The target is a DUF6457 domain-containing protein from Actinomycetes, or possibly one domain of it: MAKSSNPAVEAEKMRRMGEWLDAVVAELGLAPEVLEQVRTPMLDMIAEVAHGPSRPGAPLTAMLVGLVSDPGDVDAILARVARIRELAAGWPQDG

The starting binder is an antibody Fv: VH: EVQLQQFGAELVKPGASVKISCKASGYTKTFFAIDWVKQSHGKSLEWIGDIYPRDDIAVYNQKFKGKATLTVDKSSSTAYMELRSLTSEDTAIYYCARLRPGQKPHWGQGTSVTVSS VL: DIVMTQSPSSLSVSAGEKVTMSCKSSQSGKYKKIVKNIPAWYQQKPGQPPKLLISGTSKRESGVPDRFTGSGSGTDFTLTISSVQAEDLAVYYCQNHRLEPITFGAGTKLELK

The predicted pose of the binder on its target:
């Protein structure tokens, strides 16, 4: 069940994600530069939320960050991502 | 439990810079985000900004952009604030704090900075 | 930026009296419909860092006496001390904690006659 920890498998996942996101960017008519700048921190946040506080909450968390950030404001997005990562890191774990 | 240790007092001349420290301990993980707050004698609290050690991102109150620079040394779990181009208006107590919504705040004891000729 | 306006700037009262102090937040037009004011209240005694009394408008922190009550909604919030004690001599600050920056009111100084 841990196929995702294989480096070659992870690289292929990232490549396929890139193709998908390129298509989404095109479909929504977006310039790609904002996504390029926020992608890695956002994915780190999503992984931390999913592996700690809540797996099903992780995509919704990303949506909420976007909701309270001005379009194209990379600095705001990164600050909010950092803030959510702090919240997730301090979140109580249920046994 | 989180503890934030600040030291003493700094007497500095106008036009100089000062760098004050805040040593964090008691984290369950390595170093987390730290806030900085200014309080001039007999006046209110002003949030200067916070810094996020893992991302090395600092967020500043616009009033303090250009005046304050926030950094972290993760190996020593120490946050720093540098104040530049000091004037008498910078004379204050400067607190480091951990101000996270929904969590108990933690405050350092403050560092007194006095700017005088 | 959210401005927190406190009134009065000072109060001079006798022990045992009830006091109420006010904190009004400005509204941010940018996210007004989706960002909510839930201020905190701090007590600061001379020579000490601030101490959290009330979070989330009305939640009393552990160890805070029952005589302290926070209330309000929208942009108007209050801190009430039902029977002032000598140890309540302090400056009280409201704090807005929302999207950056964090802002504090100018404080209400409580003095005993």
């Amino acid at each position: 069940m841990a196929k995702s920890s294989n480096p070659a498998v992870e690289a292929e996942k990232m490549r396929r994600m890139g193709e998908w996101l390129d298509a989404v960017v095109a479909e929504l008519g977006l310039a790609p530069e904002v996504l390029e700048q926020v992608r890695t921190p956002m994915l780190d946040m999503i992984a931390e939320v999913a592996h700690g506080p809540s797996r099903p909450g992780a995509p919704l968390t990303a949506m909420l960050v976007g909701l309270v950030s001005d379009p194209g404001d990379v600095d705001a997005i990164l600050a909010r991502v950092a803030r959510i990562r702090e919240l997730a890191a301090g979140w109580p774990q249920d046994g | 439990e989180v503890q934030l240790q600040q030291f003493g007092a700094e007497l500095v001349k106008p036009g100089a810079s000062v760098k004050i420290s805040c040593k964090a301990s008691g984290y369950t993980k390595t170093f987390f985000a730290i806030d900085w707050v200014k309080q001039s004698h007999g006046k209110s609290l002003e949030w200067i900004g916070d810094i996020y050690p893992r991302d090395d991102i600092a967020v500043y109150n616009q009033k303090f952009k250009g005046k304050a620079t926030l950094t972290v040394d993760k190996s020593s779990s120490t946050a720093y604030m540098e104040l530049r181009s000091l004037t008498s208006e910078d004379t204050a107590i400067y607190y480091c704090a951990r101000l996270r919504p929904g969590q108990k705040p933690h405050w350092g004891q403050g560092t007194s900075v006095t700017v005088s000729s | 930026d959210i401005v927190m306006t406190q009134s009065p700037s000072s109060l001079s009262v006798s022990a045992g009296e009830k006091v109420t102090m006010s904190c009004k937040s400005s509204q941010s037009g940018k996210y007004k419909k989706i960002v909510k004011n839930i201020p905190a209240w701090y007590q600061q005694k001379p020579g000490q860092p601030p101490k959290l009394l009330i979070s989330g408008t009305s939640k009393r922190e552990s160890g805070v006496p029952d005589r302290f009550t926070g209330s309000g909604s929208g942009t108007d919030f209050t801190l009430t001390i039902s029977s002032v004690q000598a140890e309540d001599l302090a400056v009280y600050y409201c704090q807005n904690h929302r999207l950056e920056p964090i802002t504090f009111g100018a404080g209400t100084k409580l003095e005993l006659k």

The site is mostly helical, covering a stretch from A76 to G90 that includes R80, R83, R85 and E86, along with E48 and the L67 to P71 segment, which runs from a helix into a loop. Numbering is sequential along each chain, not a standard antibody scheme. Binder residues are marked heavy or light, and unmarked ones are the target's. All structures and binding effects here are model predictions, so experiments could disagree. Each mutant is compared with the parent sequence, meaning the best design so far.

The first mutant is heavy A33Y/Y52E with light Y31H/L99Q. In the parent, heavy A33 hydrogen bonds to E86 through backbone, heavy Y52 lies against A82, R83 and E86, light Y31 hydrogen bonds to V68 and D70, and light L99 rests on R80. Predicted binding is far weaker, and the model cannot place the antibody reliably. Crowding at heavy 33 or a new acid near E86 might contribute.

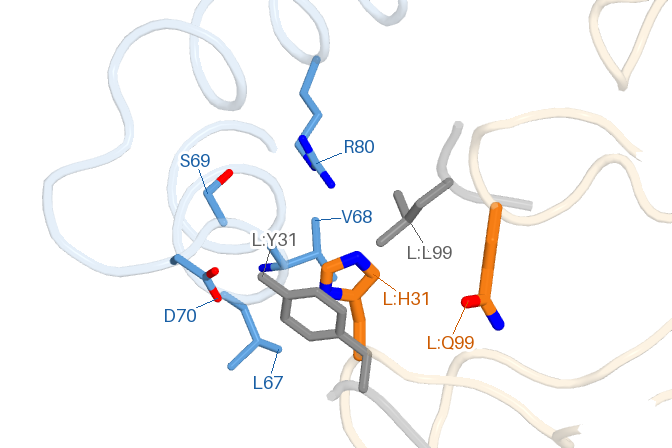
Light Y31H/L99Q overlaid on the parent's pose near V68, D70 and R80, with old side chains gray, new ones orange and target residues blue. Dashes in these pictures mark polar contacts in a single prediction; a bond that most other predictions lack is treated as absent in the text.

Next comes heavy R54K/R98N/R100K with light I34Q. Heavy R54 forms a salt bridge with E48, heavy R98 forms one with E86, heavy R100 sits near the like-charged R83, and light I34 touches L67. This is predicted to bind much worse, again with an uncertain placement. Asparagine cannot replace the charge pairing with E86, though any of the mutations could share the blame.

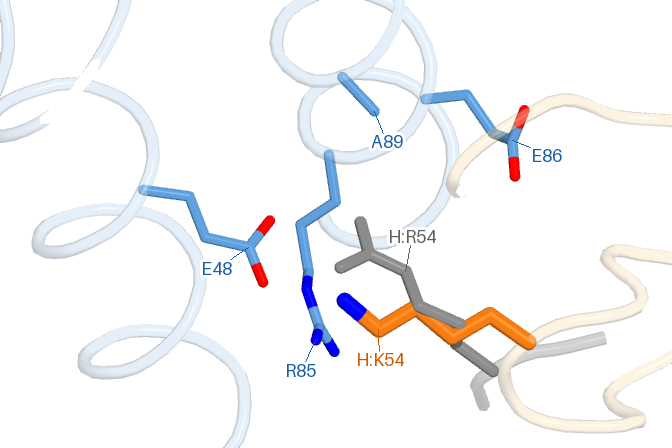
Heavy R54K overlaid on the parent's pose, with E48, R85 and E86.

Heavy A33S/D55E/G102Y with light E100D changes the backbone partner of E86 (heavy A33) and the acids paired with R85 (heavy D55) and R83 (light E100). Heavy G102 has no consistent contact. Predicted binding is stronger, making this the parent sequence. Heavy S33 adds a hydrogen bond to E86, heavy E55 keeps the R85 bridge, light D100 pairs with R80 instead, and heavy Y102 stays off the target. A small hydroxyl suits a neighboring carboxylate, but its share of the gain is unknown.

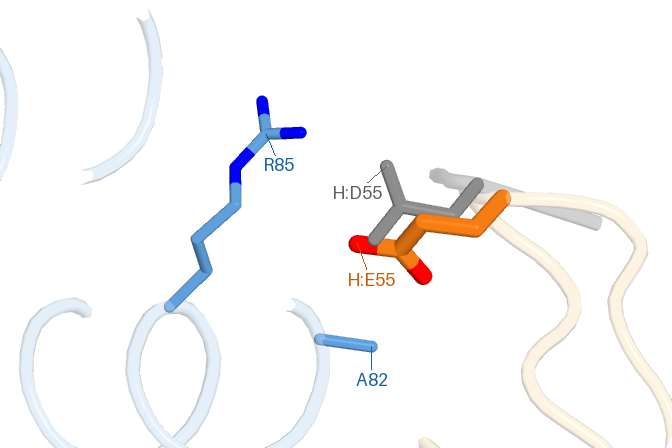
Heavy D55E beside A82 and R85.

In heavy D50I with light T57V/L99I/P101T, light L99 starts against V68 and R80, heavy D50 by now only grazes R83, and the other two make no lasting contact. The mutant is predicted to bind better, and all four mutations carry forward. These positions touch essentially what they did before, so the contacts do not explain the gain.

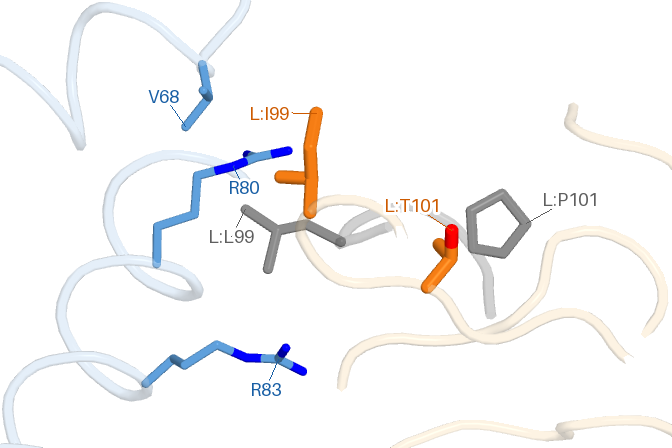
Light L99I/P101T with V68, R80 and R83.

Heavy S33R/Y52Q/E55V/Y102I replaces the serine bonded to E86, the ring over A82, R83 and E86, the acid paired with R85, and a tyrosine that stays off the target. Predicted binding is much weaker, with no dependable docking. Arginine might seem a natural partner for E86, but heavy 33 may lack room for it, as it may have for tyrosine.

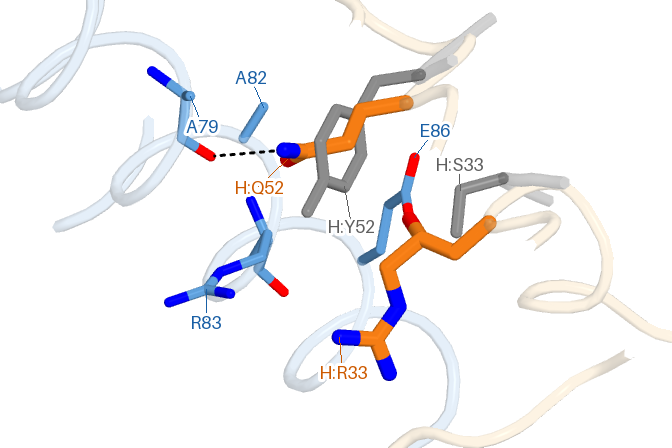
Heavy Y52Q/S33R near A82, R83 and E86.

Heavy R54Y/R100V exchanges two arginines, which in this parent bridge to E48 and E86 respectively while sitting close to R85 and R83. The pair is predicted to bind worse. Heavy Y54 still leans on R85, heavy V100 loses touch with the target, and heavy F32 and Y52 come away from E86. The lost salt bridges apparently outweigh any relief from like-charge repulsion.

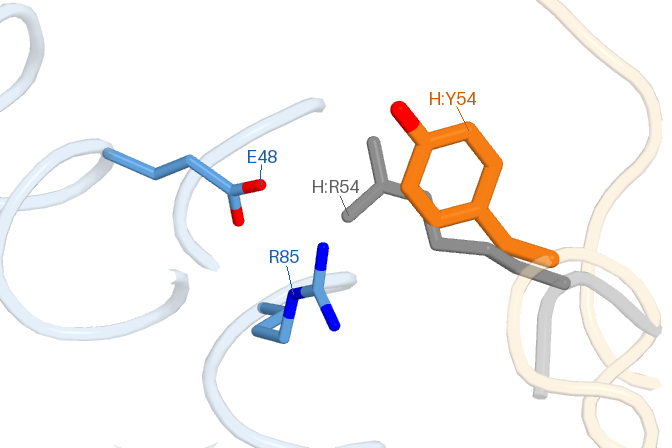
Heavy R54Y with E48 and R85.

Heavy E55A with light I99L alters the acid that touches A82 and pairs with R85, and the isoleucine against V68 and R80. Predicted binding is about the same, so the parent stays. Heavy A55 hardly reaches A82, while light L99 keeps both neighbors and adds a backbone hydrogen bond with R83. Either the R85 bridge is worth little or the light-chain change compensates.

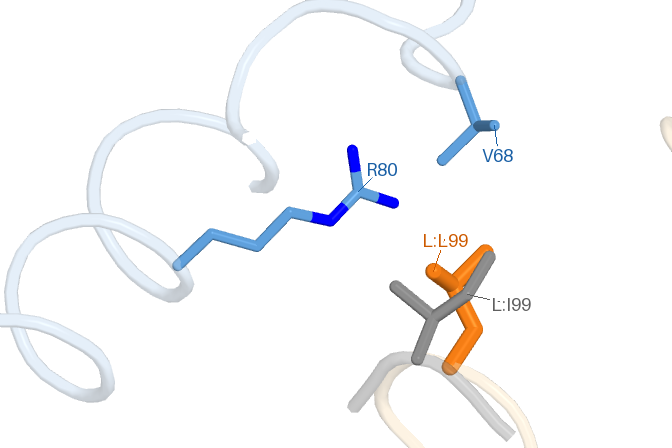
Light I99L between V68 and R80.

Now take heavy F32L/Y52H/E55D/Y102F. Heavy F32 covers E86 and A89, heavy Y52 touches A82, R83 and E86 and hydrogen bonds to R83, heavy E55 pairs with R85, and heavy Y102 is free. Here predicted binding is weaker. Heavy D55 keeps the bridge and heavy F102 stays free, but heavy L32 loses A89, and heavy H52 loses E86 and the hydrogen bond. The smaller side chains probably cover the helix less well.

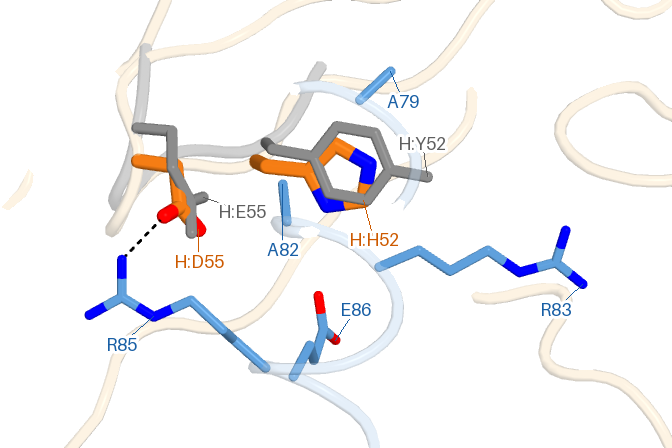
Heavy Y52H/E55D with A82, R83, R85 and E86.

Heavy F32Y/E55D with light Y31L/I99L revisits the residues facing E86 and A89 (heavy F32), R85 (heavy E55), and V68 and R80 (light I99). It also replaces light Y31, which lies along V68 and S69 and hydrogen bonds to D70. Predicted binding is essentially unchanged, and nothing is kept. Light L31 only brushes V68, heavy Y32 loses A89, heavy D55 holds its bridge, and light L99 trades R80 for the backbone bond with R83. Tyrosine at light 31 therefore seems dispensable, unless the other mutations mask its loss.

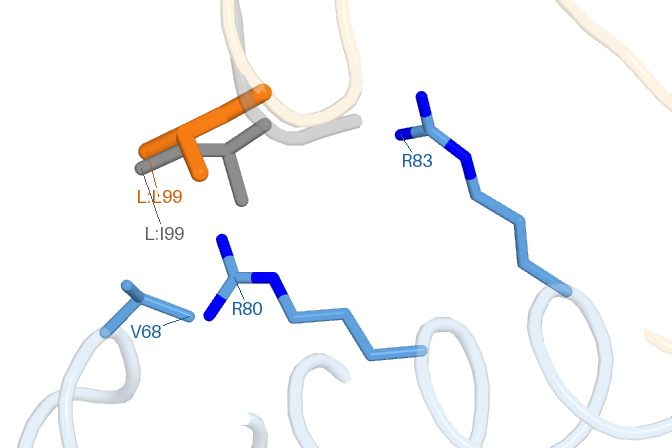
Light I99L with V68, R80 and R83.

Light Y31R/I99L changes the same tyrosine beside D70 and the same isoleucine against V68 and R80. It is predicted to bind better and becomes the parent sequence. Light R31 forms a salt bridge with D70, hydrogen bonds to the backbone of L67 and S69, and lies along V68 to D70. Light L99 again bonds with R83, while heavy Y52 loosens and heavy R100 loses E86. Arginine suits an acidic loop with available carbonyls, and it is the likelier contributor, since light I99L appeared in both neutral mutants, though it is never tested alone.

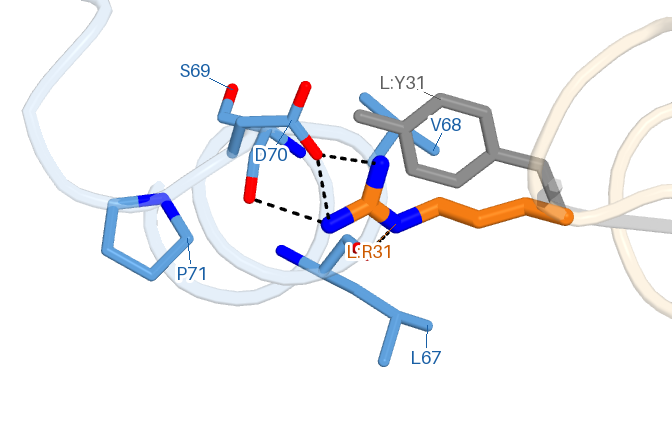
Light Y31R along L67, V68, S69 and D70.

The next mutant combines heavy F32L/I57Y with light K30L/D100E. Heavy F32 touches E86, heavy I57 sits on L78 and A79, and light K30 and D100 pair with D70 and R80. Predicted binding falls sharply. Heavy Y57 keeps its neighbors and adds hydrogen bonds to D75, heavy L32 still meets E86, and light E100 still pairs with R80, but light L30 loses the target. The missing D70 bridge is the most visible cost, and the new hydrogen bonds do not rescue the mutant.

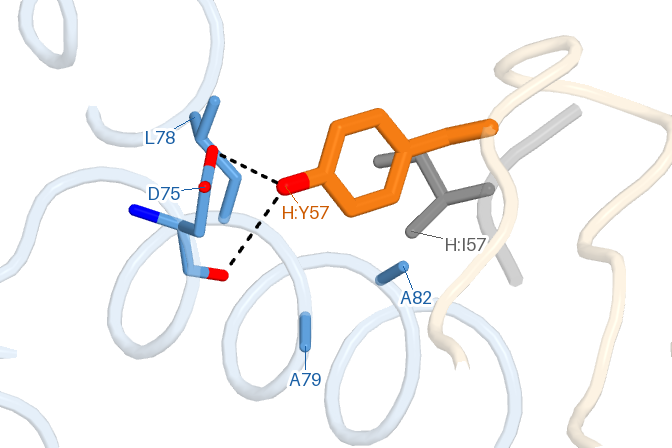
Heavy I57Y with D75, L78 and A79.

Heavy F32D/S33D/R54K/I57T changes the residues at E86 (heavy F32 and S33), the partner of E48 (heavy R54), and the cover over L78 and A79 (heavy I57). This one is predicted to bind far worse, and its position on the target is uncertain. Placing two aspartates beside E86 probably creates repulsion.

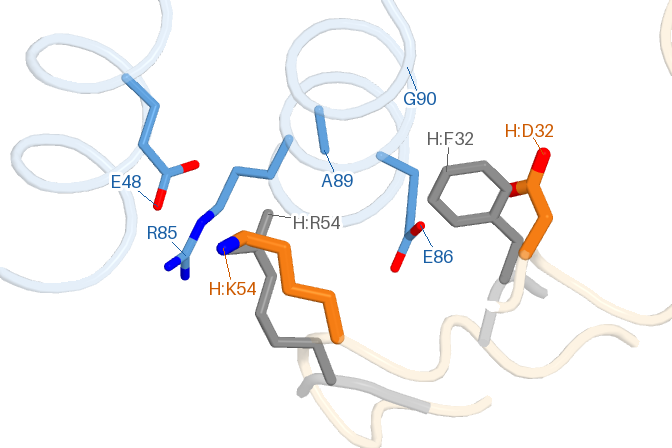
Heavy R54K/F32D near E48, R85, E86 and A89.

For heavy E55W with light K30R/H97E/D100Y, the parent has heavy E55 paired with R85, light K30 with D70 and light D100 with R80, while light H97 hydrogen bonds to R83. The result is much weaker predicted binding. Light R30 keeps its bridge and light E97 gains one with R83. Heavy W55 spreads over A82, R85 and E86, and light Y100 over A76 and R80, but both give up salt bridges, and heavy I57 leaves L78 and A79. The bulky rings may be displacing their neighbors.

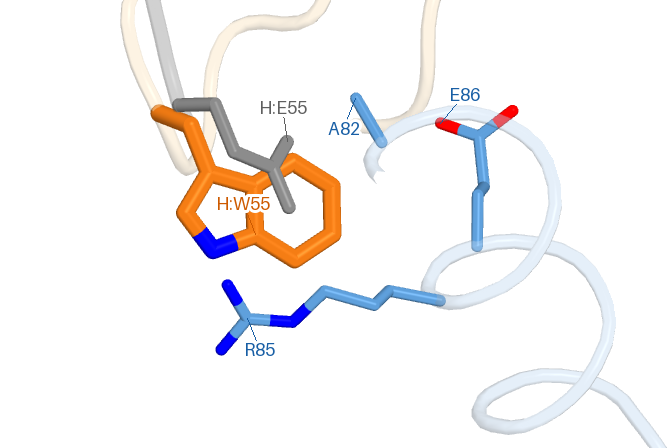
Heavy E55W over A82, R85 and E86.

Heavy R54E/E55D with light I34M/D100L acts on the partners of E48, R85, L67 and R80, in that order. The model predicts weaker binding. Heavy E54 loses contact, plausibly repelled by E48, while heavy D55 keeps its bridge. Light M34 scarcely reaches L67, and light L100 rests on R80 and R83 without a charge to pair with them. Light H97 and L99 also lose their bonds to R83.

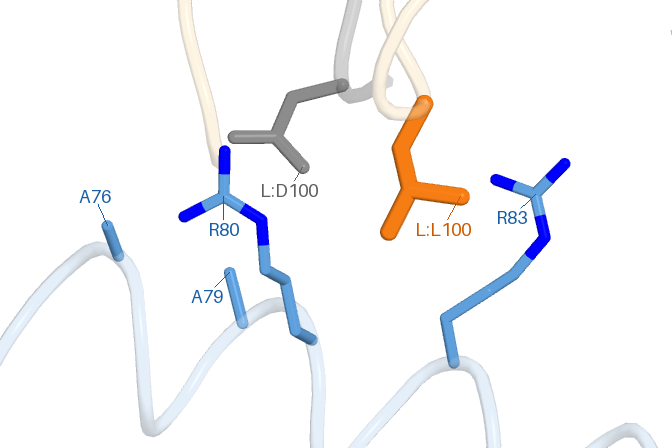
Light D100L with R80 and R83.

Light I34V/D100V puts valine in place of the isoleucine on L67 and the aspartate paired with R80. It too is predicted to bind worse. Light V34 still reaches L67, whereas light V100 only skims R80 and R83. That points toward the lost salt bridge, although contacts also shift elsewhere.

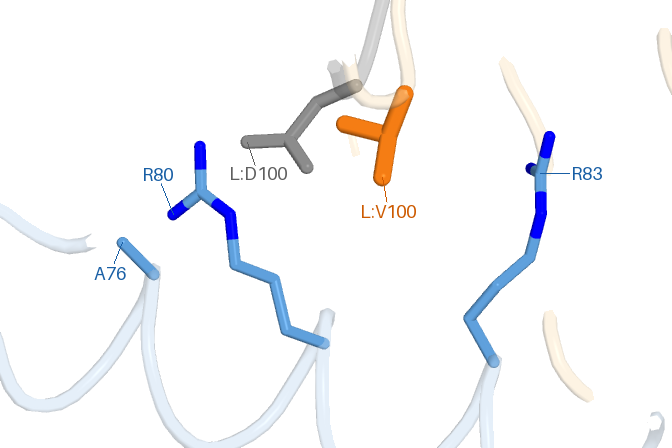
Light D100V with A76, R80 and R83.

Heavy R98A/R100S with light L99S/D100V replaces the partner of E86 (heavy R98), the arginine near R83 (heavy R100), the leucine at V68 and R83 (light L99), and the partner of R80 (light D100). Predicted binding is far weaker. Heavy A98 loses the target, heavy S100 grazes R83, light S99 hydrogen bonds to R80 but leaves V68, and light V100 lies against A76 and R80. Losing charge pairs on both chains is a likely cause.

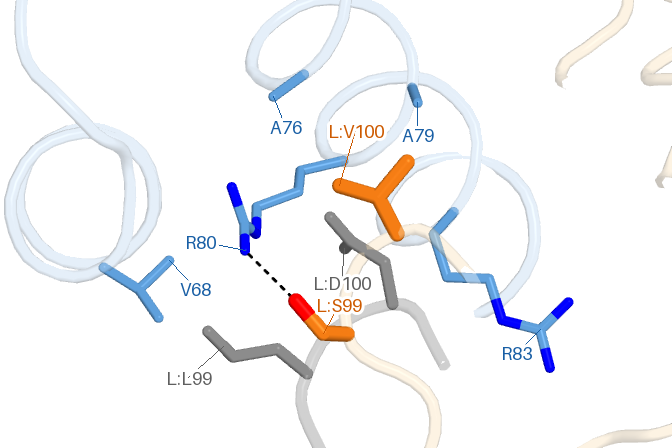
Light D100V/L99S with V68, A76, R80 and R83.

Heavy Y52H with light L99I changes the ring on A82 and R83 and the leucine that touches V68 and bonds with R83. The mutant is predicted to bind worse. Both positions keep their contacts and light I99 adds R80, while light R31 sits less closely against D70. The contacts offer little explanation, though heavy Y52H was also in an earlier mutant with weaker predicted binding.

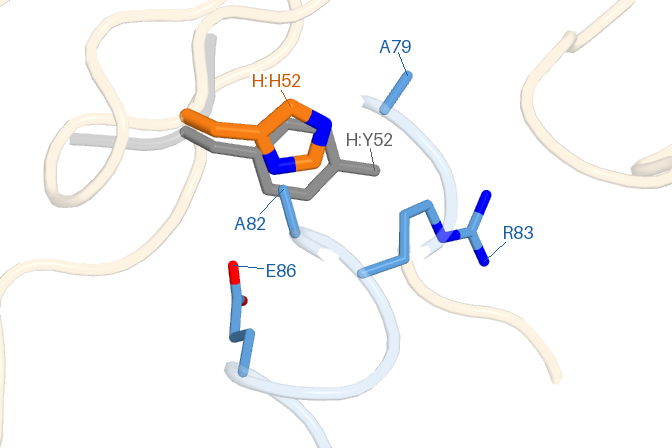
Heavy Y52H with A82, R83 and E86.

The best design overall comes from the light Y31R/I99L mutant: VH: EVQLQQFGAELVKPGASVKISCKASGYTKTFFSIDWVKQSHGKSLEWIGIIYPREDIAVYNQKFKGKATLTVDKSSSTAYMELRSLTSEDTAIYYCARLRPYQKPHWGQGTSVTVSS VL: DIVMTQSPSSLSVSAGEKVTMSCKSSQSGKRKKIVKNIPAWYQQKPGQPPKLLISGVSKRESGVPDRFTGSGSGTDFTLTISSVQAEDLAVYYCQNHRLDTITFGAGTKLELK

Relative to the start it carries heavy A33S/D50I/D55E/G102Y and light Y31R/T57V/E100D/P101T, with light 99 back at leucine. It is predicted to bind far better than the starting antibody, with a confidently modelled interface.

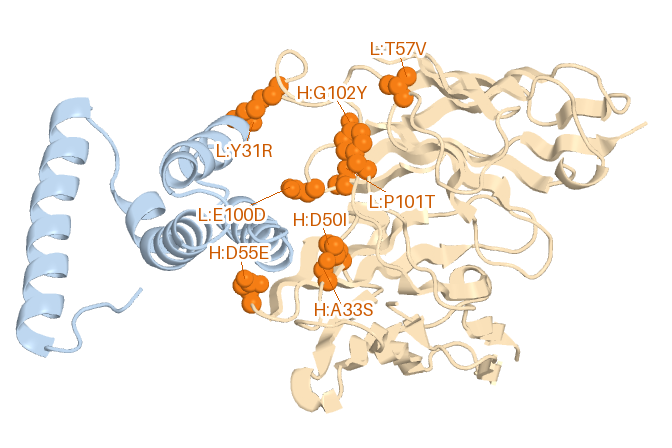
The final complex, with the target pale blue, the binder pale orange and side chains that differ from the start as orange spheres.

Since every mutant changes several residues, the preferences at single positions are inferences. The predictions favor a binder that matches this site's alternating charges: arginine at heavy 54 for E48 and heavy 98 for E86, lysine at light 30 and arginine at light 31 for the D70 loop, and aspartate at light 100 for R80. An acid at heavy 55 pairs with R85 but appears more negotiable. Around these, they favor a small serine at heavy 33, aromatic rings at heavy 32 and 52, histidine at light 97 for R83, and aliphatic side chains at heavy 57, light 34 and light 99 for L78, A79, L67 and V68. They argue against bulk at heavy 33, acids facing E86 or E48, and exchanging the salt bridges at heavy 54, heavy 98, light 30 or light 100 for uncharged side chains.